Biochemist: What is the starting design, and how does it sit?

Structural biologist: It is a nanobody against an archaeal protein adenylyltransferase. Which sequences do you have?

Biochemist: These two, each numbered sequentially along its chain.

Target: MNKRKIAEKFSKSLDYPGIERVILFGSVARREDKEDSDIDLLIISANKIEAKNEVMRKVTDVLLETGIYVSAKVISPDEFERLQNTHFISQVKKEGVPIG

Starting nanobody: QVQLVESGGGLVQAGGSLRLSCAASGRTSSIELVGWFRQAQGKEREFVATIRWSDGSTYYTNSVKGRFTISRDDATNTVYLQMNSLKPEDTAIYYCAAASPDYDYKFLSFGPFGYWGQGTQVTVSS

Structural biologist: The nanobody lies across the target helix bearing M56, T60 and L64 and the strand from Y69 to K73. CDR1 and CDR2 meet the helix, while CDR3 spans both. Structures and outcomes here are all computed, so each verdict reflects a prediction and no assay.

Biochemist: What do L33Y in CDR1 and P101E in CDR3 do?

Structural biologist: Predicted affinity is much lower. L33 rests on target T60, and P101 on target K52 and M56. Added bulk or charge may fit poorly there, but the variant has no reliable pose to inspect.

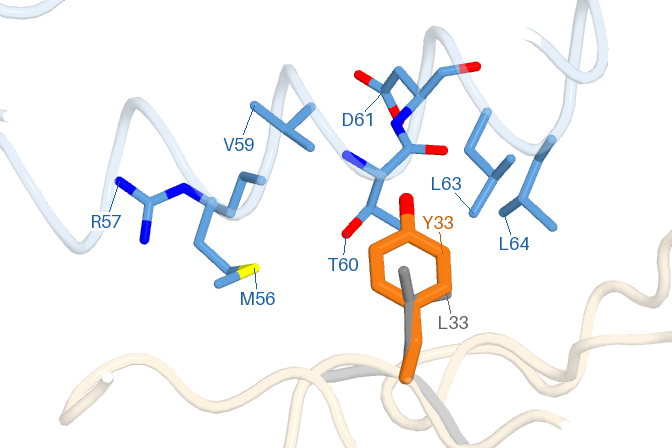
L33Y overlaid on the earlier pose near target T60, with the old side chain gray, the new one orange and target residues blue. Only one of the repeated predictions is pictured each time, with dashes for its possible hydrogen bonds; the description keeps to bonds found in a majority of the models.

Biochemist: And P101Y with G111N, both in CDR3?

Structural biologist: Computed binding goes down. The tyrosine keeps target M56 but trades K52 for R57, and N111 loses the glycine's backbone hydrogen bond to target D38. The nanobody shifts, pulling its E32 and A99 off M56, which may contribute.

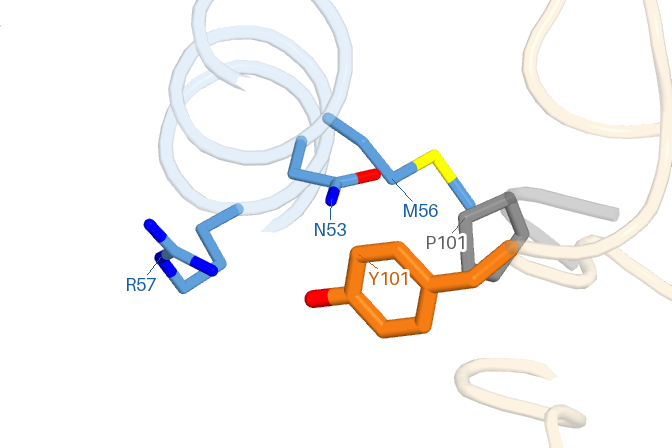
P101Y near target N53, M56 and R57, with the old binder overlaid on the new pose.

Biochemist: What about F107I and P112I, in the same loop?

Structural biologist: The pair is predicted to weaken binding greatly, with no dependable pose. Originally F107 nestles among target F25, S71, K73 and F88, and P112 covers target M56 and V59. Losing the aromatic ring could matter, but the replacements aren't separated.

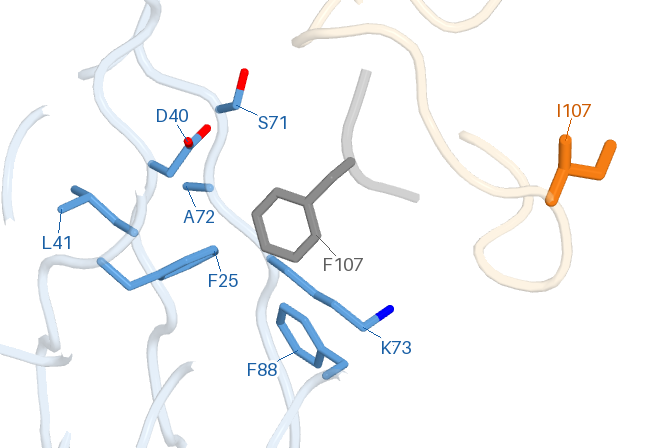
F107I overlaid on the earlier pose, among target F25, S71, K73 and F88.

Biochemist: How do Y59Q in CDR2 and Y105L in CDR3 fare?

Structural biologist: Predicted affinity is higher, making this the best design so far. Q59 keeps the tyrosine's contacts with target L64, T66 and G67 and adds a hydrogen bond to L64's backbone, plausibly because an amide suits exposed carbonyls at a helix end. L105 gives up target S71 to K73 and only grazes I49. The pose shifts, and framework E44 gains a salt bridge with target R30, so credit is hard to assign.

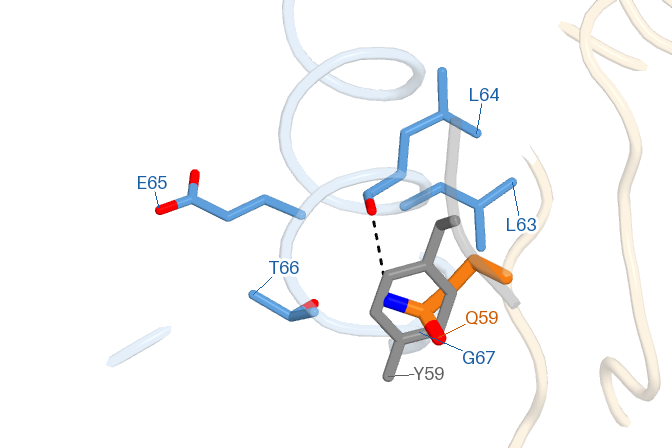
Y59Q beside target L63 through G67.

Biochemist: Building on that, what about E32Y in CDR1 with P112F?

Structural biologist: That design is inferior by the score. Y32 reaches target T60, where the glutamate only brushes M56. F112 keeps the proline's target partners, now M56, V59 and Y69, but binder G111 loses its backbone bond with target A72. The large ring may displace the loop.

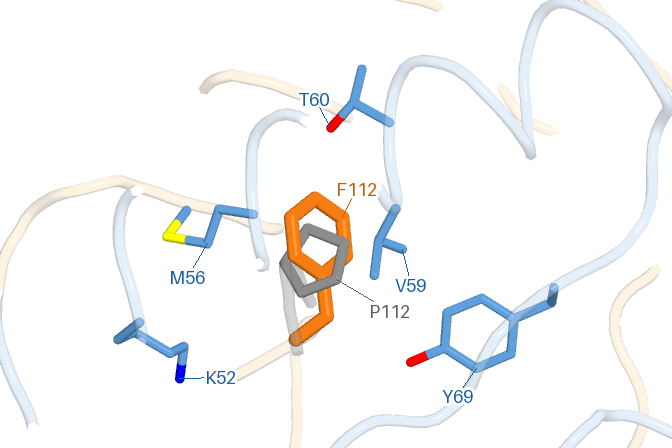
P112F among target M56, V59 and Y69.

Biochemist: And the reversal Q59Y, together with G111E?

Structural biologist: Computed binding drops sharply. The tyrosine bonds to the backbone of target T66 instead of L64. E111 exchanges the backbone bond with target A72 for a hydrogen bond to S71 and a salt bridge with K73. Meanwhile framework E44 and F47 lose their links to target R30, D38 and Y69, which may outweigh those gains.

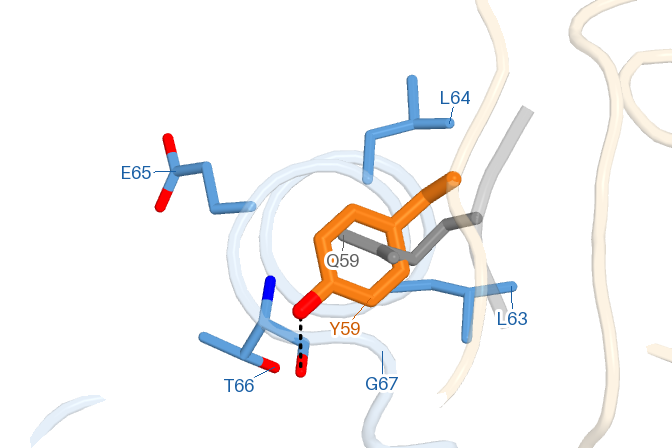
Q59Y alongside target L63 through G67.

Biochemist: What happens with F107M and P112I?

Structural biologist: They are predicted to strengthen binding, and both carry forward. By now F107 touches only target I75, and M107 makes no lasting contact. I112 still covers target M56 and V59 and gains a backbone hydrogen bond to Y69; unlike proline, isoleucine has a backbone NH to donate. P112I also appears in the much weaker F107I design, so its partner or the pose evidently matters.

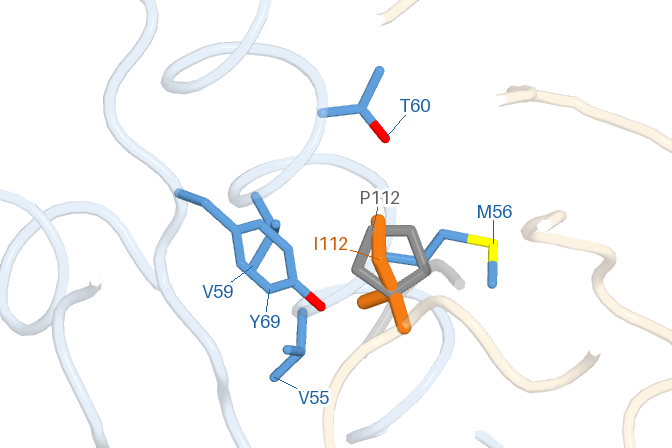
P112I beside target M56, V59 and Y69.

Biochemist: How about E32I with F113H, in CDR3?

Structural biologist: Predicted affinity falls steeply, and the pose is uncertain. E32 hardly meets the target, whereas F113 lies on target L63 and Y69. I suspect the more polar histidine suits that hydrophobic patch poorly.

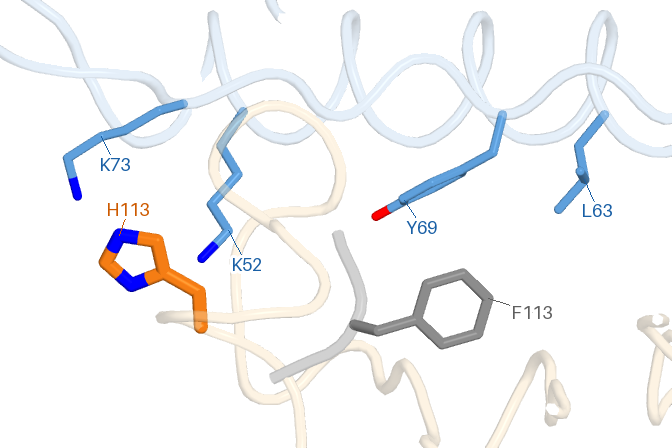
F113H overlaid on the earlier pose, near target L63 and Y69.

Biochemist: And S100Y with I112Q, both in CDR3?

Structural biologist: This design is far inferior by the score and has no trustworthy pose. S100 only skims target M56. Glutamine would put a polar amide where I112 covers target M56 and V59, though tyrosine's bulk could also be responsible.

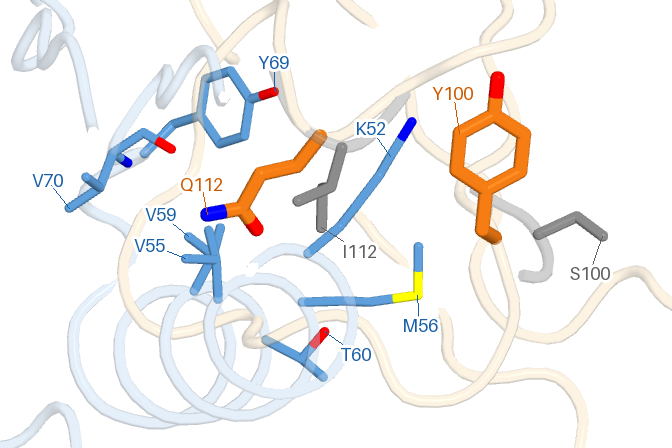
I112Q and S100Y overlaid on the earlier pose, near target M56, V59 and Y69.

Biochemist: What do L33Q and Q59W give?

Structural biologist: Computed binding goes far down, and the placement is unresolved. L33's nonpolar contact with target T60 may be lost, and tryptophan is unlikely to reproduce Q59's hydrogen bonds, now to the backbone of both target L64 and E65.

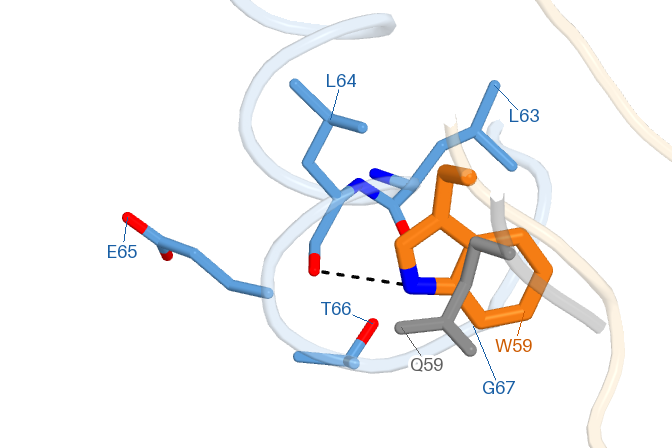
Q59W near target L63 through G67.

Biochemist: And Y103W with I112A, within CDR3?

Structural biologist: They are predicted to weaken binding severely, again without a reliable pose. Y103 leans on target K52, where tryptophan might be awkward. Alanine keeps a backbone NH but would cover much less of target M56 and V59.

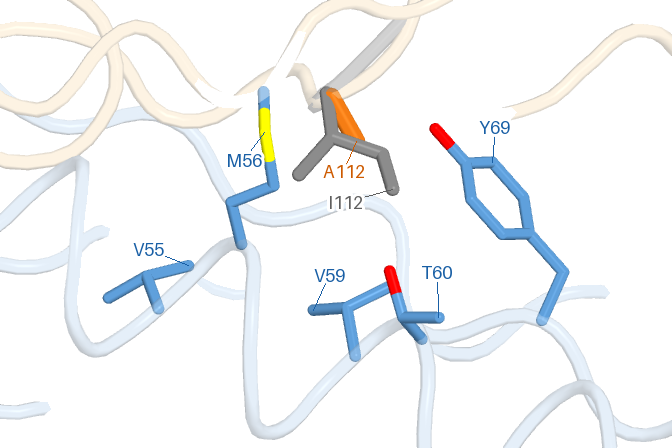
I112A overlaid on the earlier pose, beside target M56, V59 and Y69.

Biochemist: What about Q59R and S100N?

Structural biologist: Predicted affinity is far lower. R59 retains both bonds to the target backbone but leaves L63, and N100, like serine, just brushes target M56. Binder I112 loses its bond to target Y69. These modest changes don't fully explain the drop.

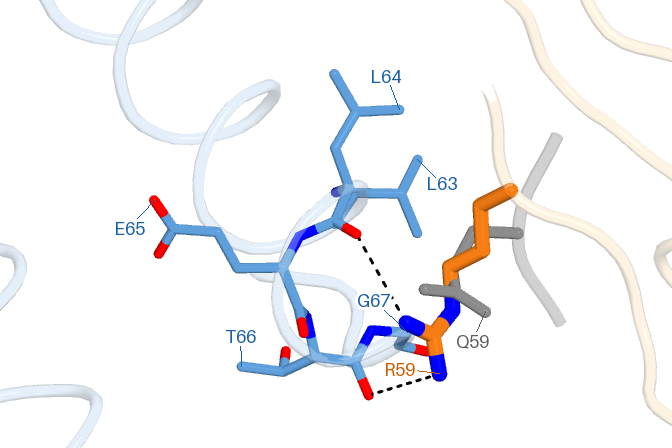
Q59R next to target L63 through G67.

Biochemist: How do S100V and F110H, both in CDR3, compare?

Structural biologist: They are superior by the score and give the best design so far. V100 still hardly touches target M56. F110 only grazes target A72 and K73, whereas H110 packs against Y69 and S71, with a hydrogen bond to D38 and a backbone bond to Y69. A small polar ring seems to suit this mixed surface, though valine may help indirectly, as binder A99 also settles onto target M56.

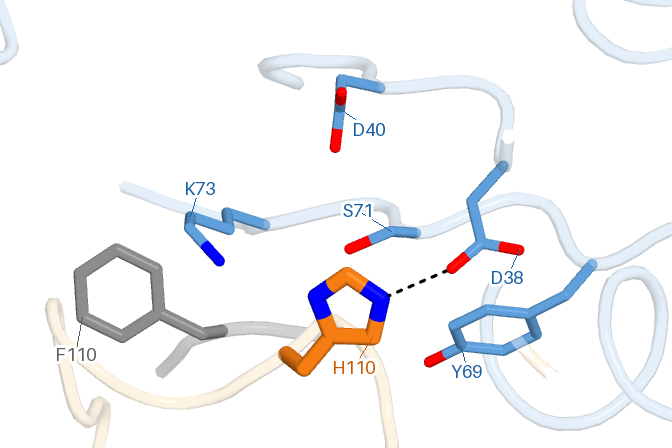
F110H among target D38, Y69 and S71.

Biochemist: From there, what about L33G and A99G, in CDR1 and CDR3?

Structural biologist: Computed binding goes down heavily, with no clear pose. Glycines remove the side chains touching target T60 and M56, and may loosen both loops.

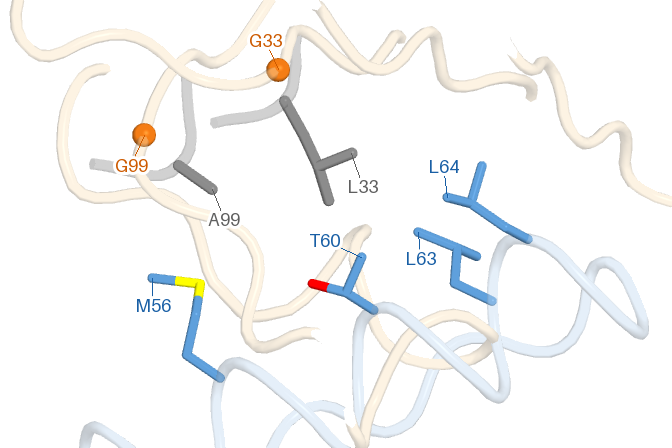
L33G and A99G overlaid on the earlier pose, near target M56 and T60.

Biochemist: And H110F with G111Y?

Structural biologist: Predicted affinity is about unchanged, so neither is kept. F110 abandons target D38 and Y69 for I75, E79, L83 and F88, with a backbone bond to V74. Where glycine skims the strand, Y111 packs on target K73 and makes a backbone bond to K52. Binder I112 loses its bond to target Y69, so gains and losses may cancel.

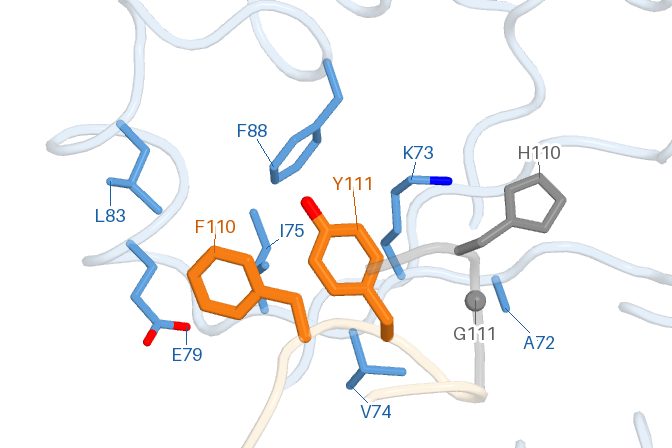
H110F and G111Y near target K73, I75 and F88, with the old binder overlaid on the new pose.

Biochemist: What about R52Q in CDR2 with Y103R?

Structural biologist: The pair is predicted to weaken binding. Q52 keeps the arginine's contact with target L64, but R103 only brushes target I49 and N53, where tyrosine packs against I49. Binder A99 and I112 also lose packing on target M56 and Y69, respectively, suggesting a looser CDR3.

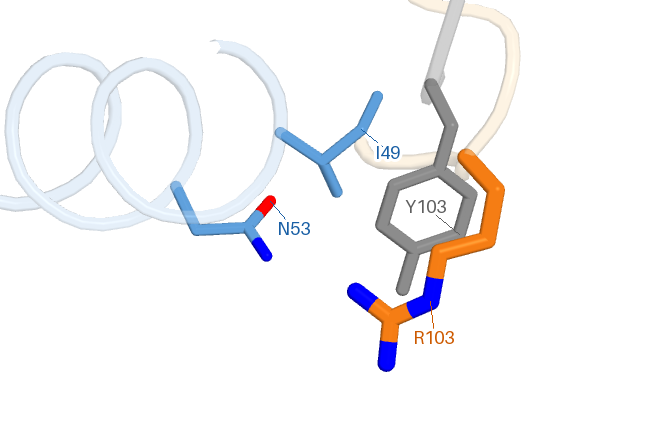
Y103R near target I49 and N53, with the old binder overlaid on the new pose.

Biochemist: Which design is best overall?

Structural biologist: The one carrying Y59Q, S100V, Y105L, F107M, F110H and P112I. Its predicted affinity is far higher than at the start, and its modelled interface is confident.

Final nanobody: QVQLVESGGGLVQAGGSLRLSCAASGRTSSIELVGWFRQAQGKEREFVATIRWSDGSTQYTNSVKGRFTISRDDATNTVYLQMNSLKPEDTAIYYCAAAVPDYDLKMLSHGIFGYWGQGTQVTVSS

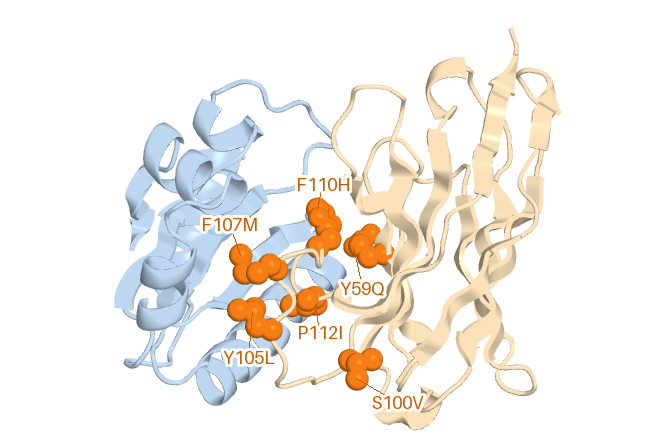
The final complex, with the target pale blue, the binder pale orange and side chains that differ from the start as orange spheres.

Biochemist: So what does this target want from a binder?

Structural biologist: The predictions favor nonpolar cover for target M56, V59, T60, L63 and Y69, supplied by binder L33, A99, I112 and F113, with framework F37 and F47. Position 112 seems to suit a medium-sized hydrophobic side chain with a free backbone NH. Around that patch, they favor binder Q59 bonding to the helix end, H110 reaching target D38, and Y103 against target I49. Framework R38 and E44 add salt bridges to target D36 and R30.

They disfavor designs that strip that cover or make it polar, put phenylalanine at binder position 112, or replace Q59 with an aromatic residue or arginine. A new salt bridge is no guarantee of improvement. Since every replacement comes paired with another, these single-position preferences remain inferences.